# A helical minibinder against a FAT domain-containing protein

The starting design is a 91-residue minibinder with three helices. It lies against a largely helical surface of a PIK-related kinase FAT domain-containing protein from Novosphingobium sp. AAP93. All structures and effects described here are computed predictions, and none has been verified by experiment.

Target sequence: MVDSGLDQAKLALARGQLELAWAKASEAARQLPPDDIEASYLCAVILRLQGNLQEALQRTEHLAQVYPRIGRVHQERGHCLRSLGQRDAAVAAYEQAVACNPLLTTPWQLLAAHYQEHVPDKVIEAQNKCREIELMPMALRAALAAYYDEDFKLAEERVRAFLMTTPDNPAAMRLLGKRGRGPTLRA

Starting binder sequence: NFEKEMEKIMKKFEEIIEKLIEVTKKIDDGDDDDDDIIKELKKIRKELYKLKKEMKKVLKKHGVSIEKKVDFIDIFDLLQDIIDIKLQTRQ

Computed backbone of the complex, before any changes:
């Protein structure tokens, strides 16, 4: 039932119905523990899209203290900073986002554009990451994304579903081999 | 032109949203076969992915800034998350 409220908020948001999205998301957040990542993240996104940029930033900064290793939190913080015109701070937030989750396409795209003008030594890596993510099967990307978000149950479920249709995929088999030991990027 | 291409994409996007609302209602009612729900969700996911790629092409073709491109794409990712979660709880 709480999932239904967040789903309705996301559907309203997709239709551009920002007031309805806010009403649904904030009500769902009240019924969840404080700092629930899904509800808190969605509320911050809606606030940013409404133009309430300082409140959105404050909320993403708080979330970054509670979930310092969740890349999407730093991505949204970067979006808020970018919208406030704080370009250097936004870049730093996107860099932290990809350090936490190297599969976040949007931060890599924004970093590549920035690096092309200011840090040429980093352009190639950012461009390569964008290409690598685009070529990755969508189901495998979804499993790895859950892994970097430290949702290891979801990551295992997704990689097993992917292997049902694509047996013996080397990257998926490596991810499955990491279950129960905690996440690290493979060397 | 850009406006006409975007109207076409947004019309298809609304159709996908309506299908997802309809499937969500079937899930909440609990009357439908899990296999039928799974097939329908996978179909919607495929349609959404195709439309996301079409949107990216239109935005690139017309030189839309990367900042605006990000805002358009975030909405697709939110719907993708809904679909993926629902597939996961039913498989």
């Amino acid at each position: 039932m709480v999932d239904s409220g967040l789903d309705q908020a996301k559907l309203a948001l997709a239709r551009g119905q920002l007031e309805l999205a806010w009403a649904k998301a904030s009500e769902a957040a009240r019924q969840l523990p404080p700092d629930d990542i899904e509800a808190s993240y969605l509320c911050a996104v809606i606030l940013r899209l409404q133009g309430n940029l300082q409140e959105a930033l404050q909320r993403t900064e708080h979330l970054a203290q509670v979930y310092p290793r969740i890349g999407r939190v730093h991505q949204e913080r970067g979006h808020c900073l970018r919208s406030l015109g704080q370009r250097d701070a936004a870049v730093a937030a996107y860099e932290q986002a990809v350090a936490c989750n190297p599969l976040l396409t949007t931060p890599w795209q924004l970093l590549a554009a920035h690096y092309q003008e200011h840090v040429p030594d980093k352009v190639i890596e950012a461009q390569n990451k964008c290409r690598e993510i685009e070529l990755m099967p969508m189901a495998l990307r979804a499993a790895l994304a859950a892994y970097y978000d430290e949702d290891f149950k979801l990551a295992e479920e997704r990689v097993r579903a992917f292997l049902m249709t694509t047996p013996d995929n080397p990257a998926a088999m490596r991810l499955l081999g990491k279950r129960g030991r905690g996440p690290t990027l493979r060397a | 032109n850009f406006e006409k291409e975007m109207e076409k994409i947004m019309k298809k996007f609304e159709e996908i949203i309506e299908k997802l609302i309809e499937v969500t209602k079937k899930i909440d009612d609990g009357d439908d076969d899990d296999d039928d729900i799974i097939k329908e969700l996978k179909k919607i996911r495929k349609e959404l992915y195709k439309l996301k790629k079409e949107m990216k092409k239109v935005l690139k073709k017309h030189g839309v800034s990367i900042e605006k491109k990000v805002d358009f794409i975030d909405i697709f990712d939110l719907l993708q998350d809904i679909i993926d979660i629902k597939l996961q709880t039913r498989q």

Binder helix 1 rests on the target's Leu11, Ala14 and Arg15, while helix 2 touches target Met138. Helix 3 runs from the target's Gln109 and Leu110 at one end to Asp7 at the other. Each variant is compared with the baseline, the best design up to that point, which is initially this one.

## 1. D81Y

Asp81, on binder helix 3, only grazes the target's Arg72. Its replacement by tyrosine looks like a large step backward in predicted binding, and the baseline stands.

The model cannot place the variant reliably. So faint a contact hardly explains the result, though losing a negative charge near an arginine, or adding a bulky ring, may contribute.

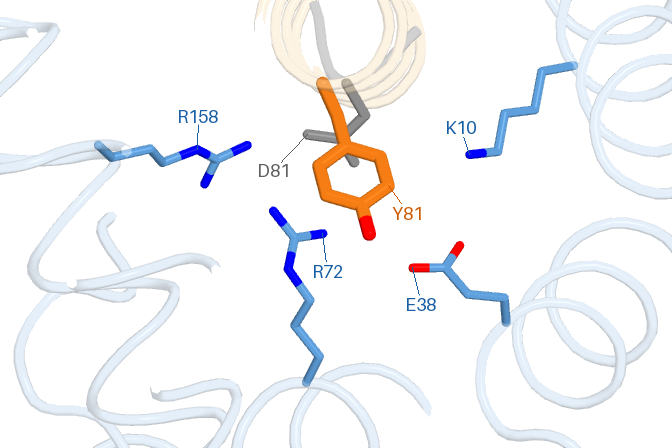
D81Y overlaid on the baseline pose near target Lys10, Glu38, Arg72 and Arg158, with the old side chain gray, the new one orange and target residues blue, as in all the close-ups. The close-ups each come from a single predicted structure, whose polar contacts are dashed; the discussion ignores those that don't recur across predictions.

## 2. I66K

The binder's Ile66, on helix 3, packs against target Gln109 and Leu110. All told, the I66K variant is predicted to bind much more weakly, and it is discarded.

No dependable pose emerges. Isoleucine offers the target's leucine a compact nonpolar surface, which a flexible, charged lysine probably cannot replace.

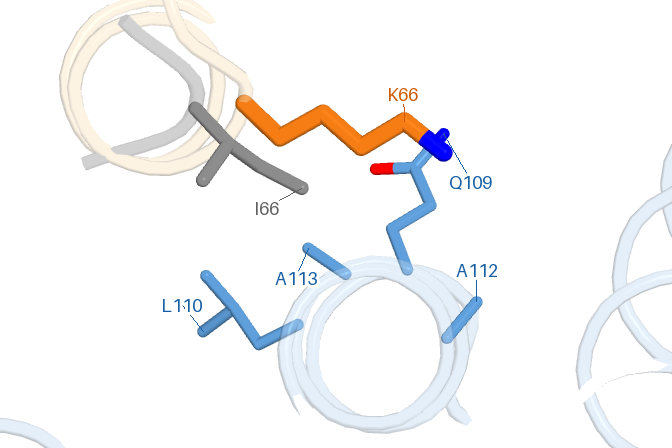
I66K beside target Gln109, Leu110, Ala112 and Ala113.

## 3. V70L and D81N

Binder Val70 rests on target Thr106 and Leu110, and binder Asp81 brushes target Arg72. Relative to the baseline, the V70L and D81N pair is expected to bind worse and is not kept.

The binding mode becomes uncertain. Leucine may be too long for the valine's site, or asparagine may lack a useful charge. The two effects cannot be separated.

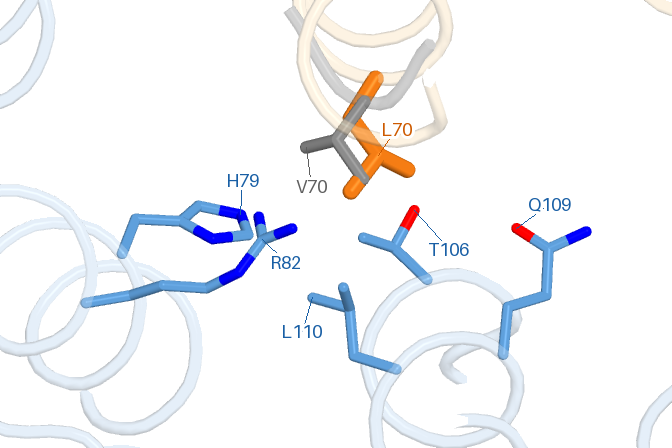
V70L among target His79, Arg82, Thr106, Gln109 and Leu110.

## 4. I66F and L78N

Both positions are on binder helix 3, where Ile66 meets target Gln109 and Leu110, and Leu78 meets target Lys10 and Leu13. The double mutant looks like a major setback in the model, so the baseline is unchanged.

Its position on the target is unresolved. Phenylalanine changes the shape of one nonpolar contact and asparagine makes the other polar, and either could be responsible.

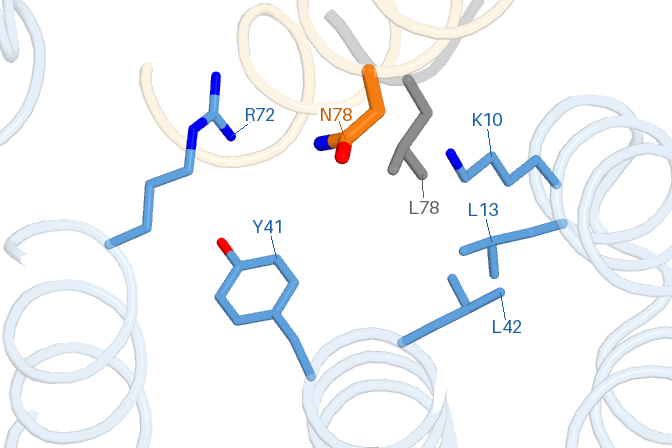
L78N overlaid on the baseline pose, with target Lys10, Leu13, Tyr41, Leu42 and Arg72.

## 5. E18K and L78K

Binder Glu18 forms a salt bridge with target Arg15, while binder Leu78 lies on target Lys10 and Leu13. With lysine at both positions, predicted binding is far weaker, and the variant is dropped.

The model finds no convincing arrangement. Each substitution would put a positive charge beside one on the target, so repulsion is plausible at either site.

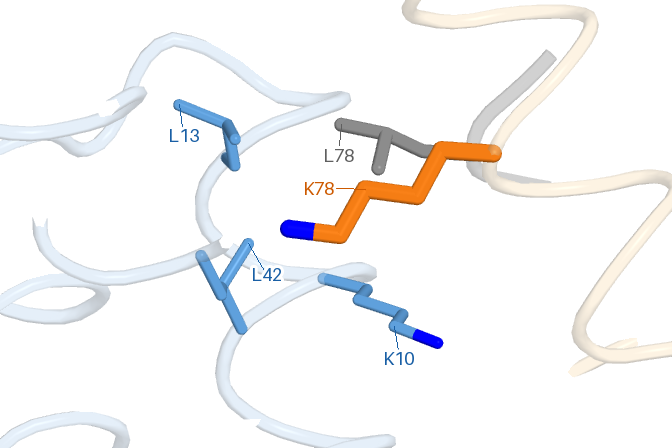
L78K overlaid on the baseline pose, with target Lys10, Leu13 and Leu42.

## 6. Y49W

Tyr49, on binder helix 2, packs against target Met138. Compared with the baseline, Y49W is expected to bind worse and is set aside.

Tryptophan still touches the methionine, but the binder shifts on the target. The larger ring may be accommodated only at the expense of fit elsewhere.

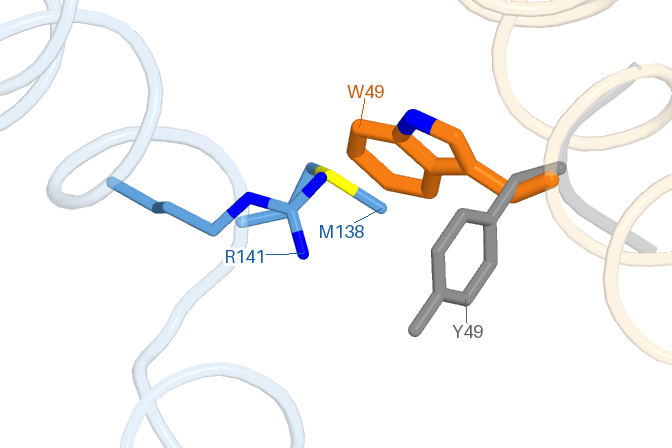
Y49W beside target Met138 and Arg141.

## 7. F13Y

Phe13, on binder helix 1, covers the target's Ala14. In the prediction, F13Y looks like a wash, and phenylalanine stays.

Tyrosine barely reaches the alanine. Binder Ile75 also loses contact with that residue, and binder Glu67 leaves target Arg82. The added hydroxyl appears to be tolerated without contributing anything.

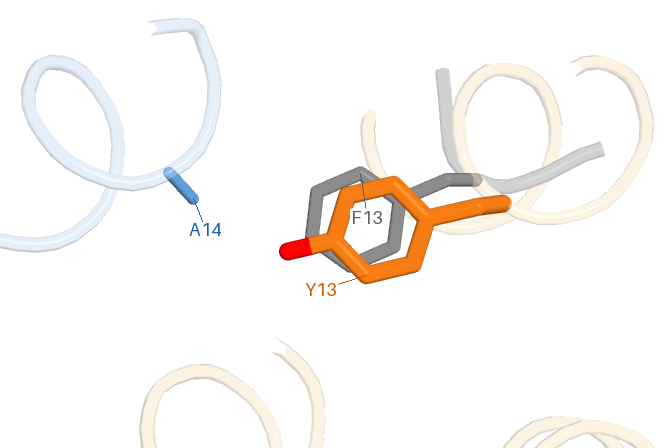
F13Y beside target Ala14.

## 8. E14K and L78A

The binder's Glu14 pairs with the target's Arg15, and binder Leu78 packs on target Lys10 and Leu13. Taken together, E14K and L78A are predicted to weaken binding greatly, and neither is adopted.

No reliable pose is obtained. The lysine reverses a complementary charge and the alanine removes most of a packing side chain, but the share of each is unknown.

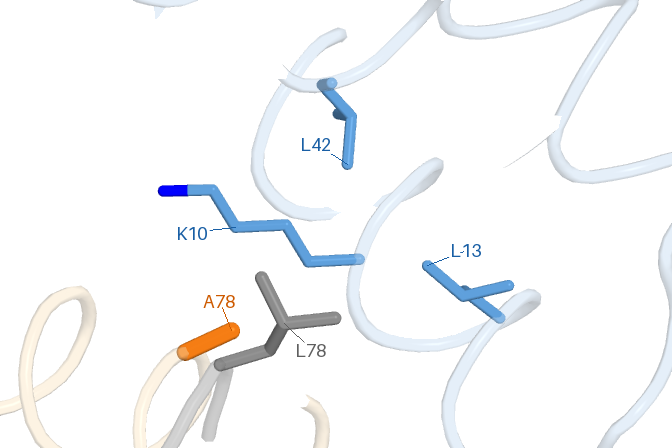
L78A overlaid on the baseline pose, with target Lys10, Leu13 and Leu42.

## 9. E67R and D71N

Two acids on binder helix 3 meet target Arg82: Glu67 packs against it and Asp71 forms a salt bridge. Relative to the baseline, the E67R and D71N variant is expected to bind far worse and is rejected.

The model does not settle on a complex. Together, the substitutions turn an acidic patch positive, which probably suits the target's arginine poorly.

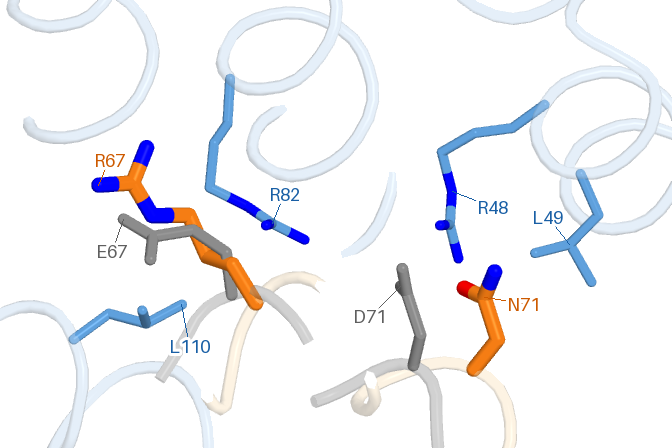
D71N and E67R overlaid on the baseline pose, with target Arg48, Leu49, Arg82 and Leu110.

## 10. F13D and E67D

Binder Phe13 lies on target Ala14, and binder Glu67 on target Arg82. Aspartate at both positions looks like a long step backward in computed binding, and the baseline holds.

The placement is again doubtful. F13D is the more drastic change, trading an aromatic ring for a charge, but the shorter reach of E67D may also matter.

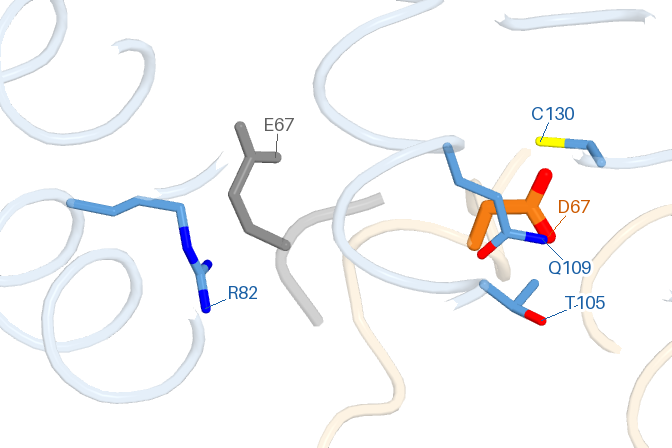
E67D overlaid on the baseline pose, with target Arg82, Thr105, Gln109 and Cys130.

## 11. V70D

Here the binder's Val70, which packs on target Thr106 and Leu110, is changed alone. Overall, the V70D variant is predicted to bind much more weakly, so valine remains.

The variant has no well-defined pose. Although target Arg82 is nearby, the site seems to need a nonpolar group, probably because burying a carboxylate against leucine strips it of water at considerable cost.

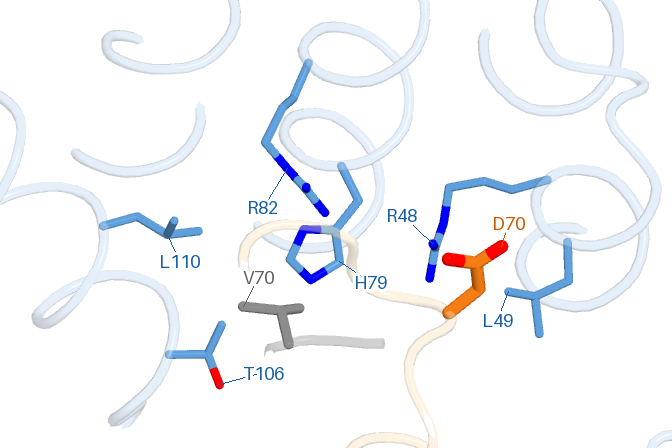
V70D overlaid on the baseline pose, with target Arg48, Leu49, His79, Arg82, Thr106 and Leu110.

## 12. I17V

Ile17, on binder helix 1, packs against target Ala14 and Arg15. Relative to the baseline, I17V is expected to bind far better, and it becomes the new baseline.

Valine keeps the alanine contact and releases the arginine, while binder Glu14 loses its salt bridge to that same arginine. Helix 3 changes partners too. Binder Glu67 moves from target Arg82 to Leu110, binder Val70 exchanges target Thr106 for His79, and binder Asp71 gains target Leu49. Removing a single carbon may let the whole binder seat more comfortably.

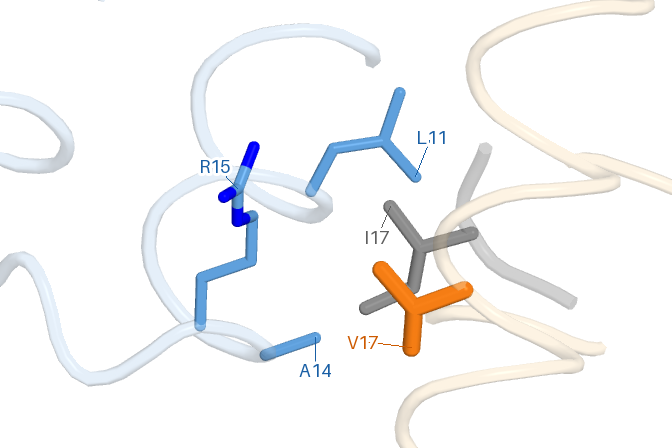
I17V beside target Leu11, Ala14 and Arg15.

## 13. D81S

In the new baseline, binder Asp81 sits close to the like-charged target Glu38. D81S looks like a severe loss in the model and is not carried forward.

Serine hydrogen-bonds to target Tyr41 and packs against both it and Arg72, but the pose shifts. Binder Glu14 regains target Arg15, binder Val17 slides from target Ala14 to Leu11, and binder Ile21 reaches target Asp7. Meanwhile, binder Leu20 and Glu67 lose target Leu11 and Leu110, respectively.

Every variant lacking Asp81 has fared worse, which suggests that its charge helps position the binder despite the neighboring glutamate.

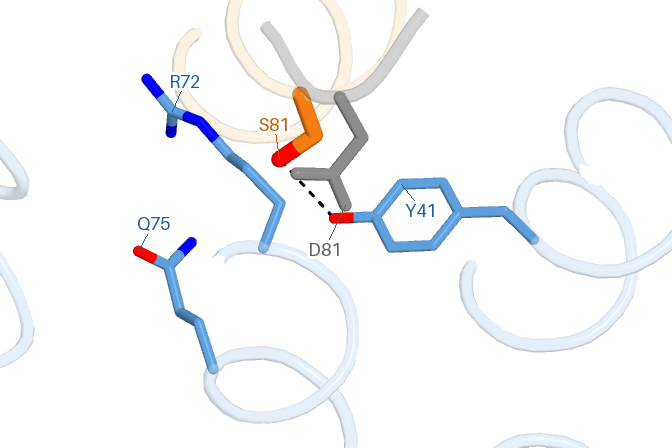
D81S with the baseline binder overlaid on the new pose, near target Tyr41, Arg72 and Gln75.

## 14. V17A

Binder Val17 rests on target Ala14. All told, the V17A variant is predicted to bind far more weakly, and valine is retained.

The model can no longer dock the binder with confidence. The position appears to have a narrow size preference, with isoleucine somewhat too large and alanine too small to fill the space.

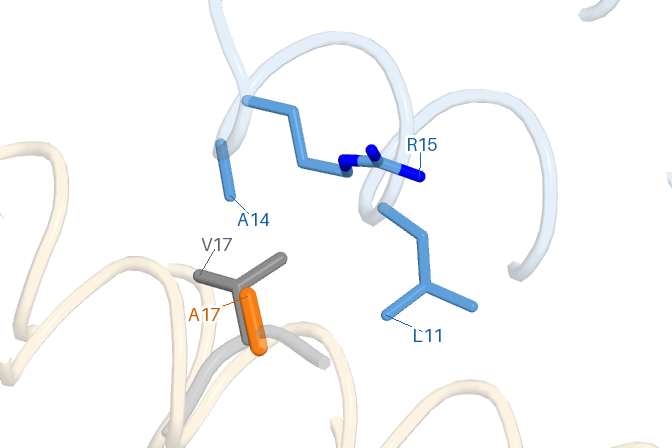
V17A beside target Leu11, Ala14 and Arg15.

## 15. D84E

Asp84, on binder helix 3, has no consistent contact with the target. Against the baseline, D84E is expected to bind better, and it joins I17V in the design.

Glutamate just reaches target Arg158, a contact too slight to explain the gain with certainty. The longer acid may feel the arginine's attraction more, and glutamate also generally favors a helix more than aspartate does.

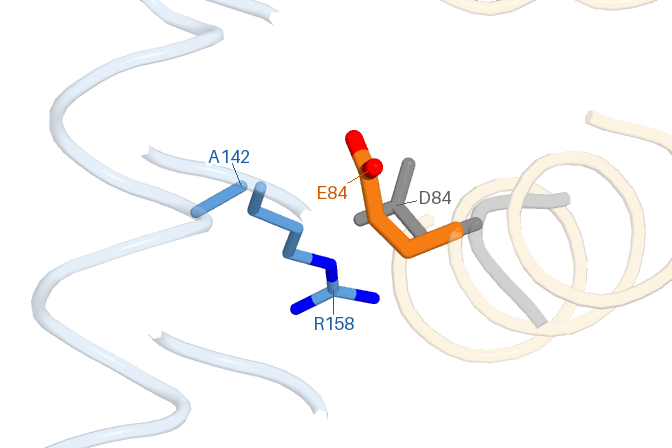
D84E near target Ala142 and Arg158.

## 16. L78F

Binder Leu78 now packs against target Lys10 and Leu42. L78F looks like an even trade in predicted binding, so leucine stays.

The ring keeps both partners and adds target Leu13, Tyr41 and Val45, while binder Val70 loses a contact with target Arg82. The site evidently has room for a larger nonpolar group, but broader contact brings no net benefit.

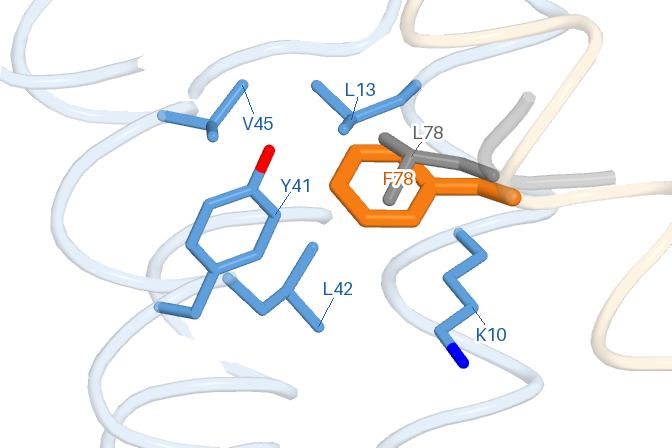
L78F among target Lys10, Leu13, Tyr41, Leu42 and Val45.

## 17. K56E and D74E

Lys56, on binder helix 2, packs against target Gln109. Asp74, on helix 3, forms a salt bridge with target Arg48 and lies near the like-charged target Glu76. The variant with glutamate at both positions is predicted to bind more strongly, and both substitutions enter the baseline.

Binder Glu56 only skims the glutamine. Binder Glu74 keeps the salt bridge and the acidic neighbor, and adds a hydrogen bond to target Tyr41 and packing on target Val45. Binder Asp81 also gains a salt bridge with target Arg72. The longer reach at position 74 is an attractive explanation, but neither substitution is tested alone.

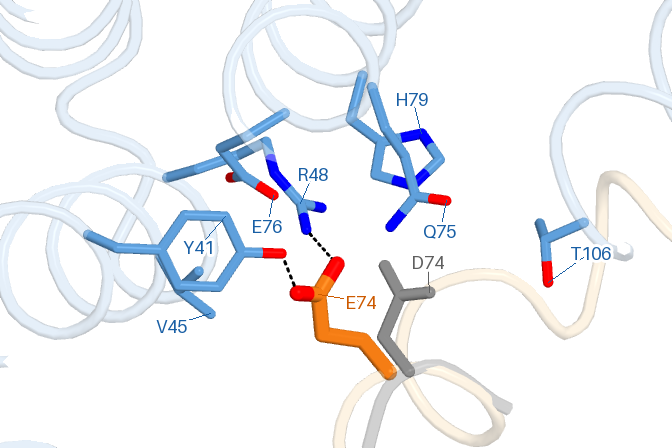
D74E among target Tyr41, Val45, Arg48, Gln75, Glu76, His79 and Thr106.

## 18. T24V

Thr24, on binder helix 1, lightly touches target Leu11. Relative to the baseline, T24V is expected to bind about the same and is not kept.

Valine grazes target Gln8 and Leu11, and binder Asp81 loses its salt bridge with target Arg72. The position is probably too peripheral for a methyl in place of a hydroxyl to matter much.

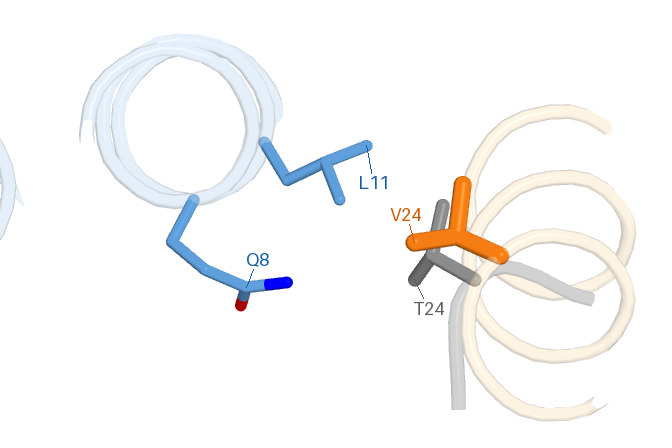
T24V beside target Gln8 and Leu11.

## The resulting design

The best design is variant 17, which carries I17V, K56E, D74E and D84E. It has a confidently modelled interface and is predicted to bind far better than the starting design.

Final binder sequence: NFEKEMEKIMKKFEEIVEKLIEVTKKIDDGDDDDDDIIKELKKIRKELYKLKKEMEKVLKKHGVSIEKKVDFIEIFDLLQDIIEIKLQTRQ

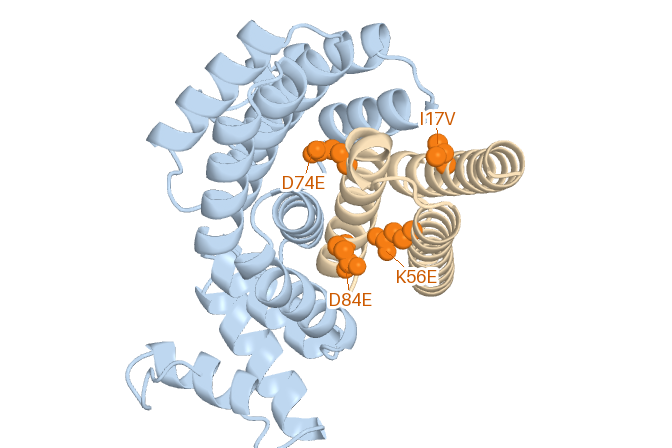
The final complex, with the target pale blue, the binder pale orange and the side chains that differ from the start as orange spheres.

## What the target asks of a binder

The predictions favor closely fitted nonpolar side chains over the target's Leu11 and Ala14. Binder Phe13, Val17, Leu20, Ile21, Ile75, Leu79 and Ile82 cover this patch, and position 17 does best with valine, ahead of both isoleucine and alanine. Binder Ile66 and Val70 form a second nonpolar anchor on target Leu110. Between the two, position 78 accepts leucine or phenylalanine against target Lys10 and Leu42.

Around this packing, the predictions favor acids facing the target's arginines. Binder Glu18 pairs with target Arg15, binder Asp71 and Glu74 with target Arg48, and binder Asp81 with target Arg72, while binder Glu84 approaches target Arg158. The charges are reversed where binder Lys86 meets target Asp7.

The predictions argue against lysine at binder position 66, aspartate at 70, tryptophan at 49 and replacement of Asp81. Positive charges facing the target's arginines, and small or polar residues at 78, also look unfavorable, although that evidence comes only from paired substitutions. New local contacts are a poor guide by themselves, since what appears to count is how the whole binder sits.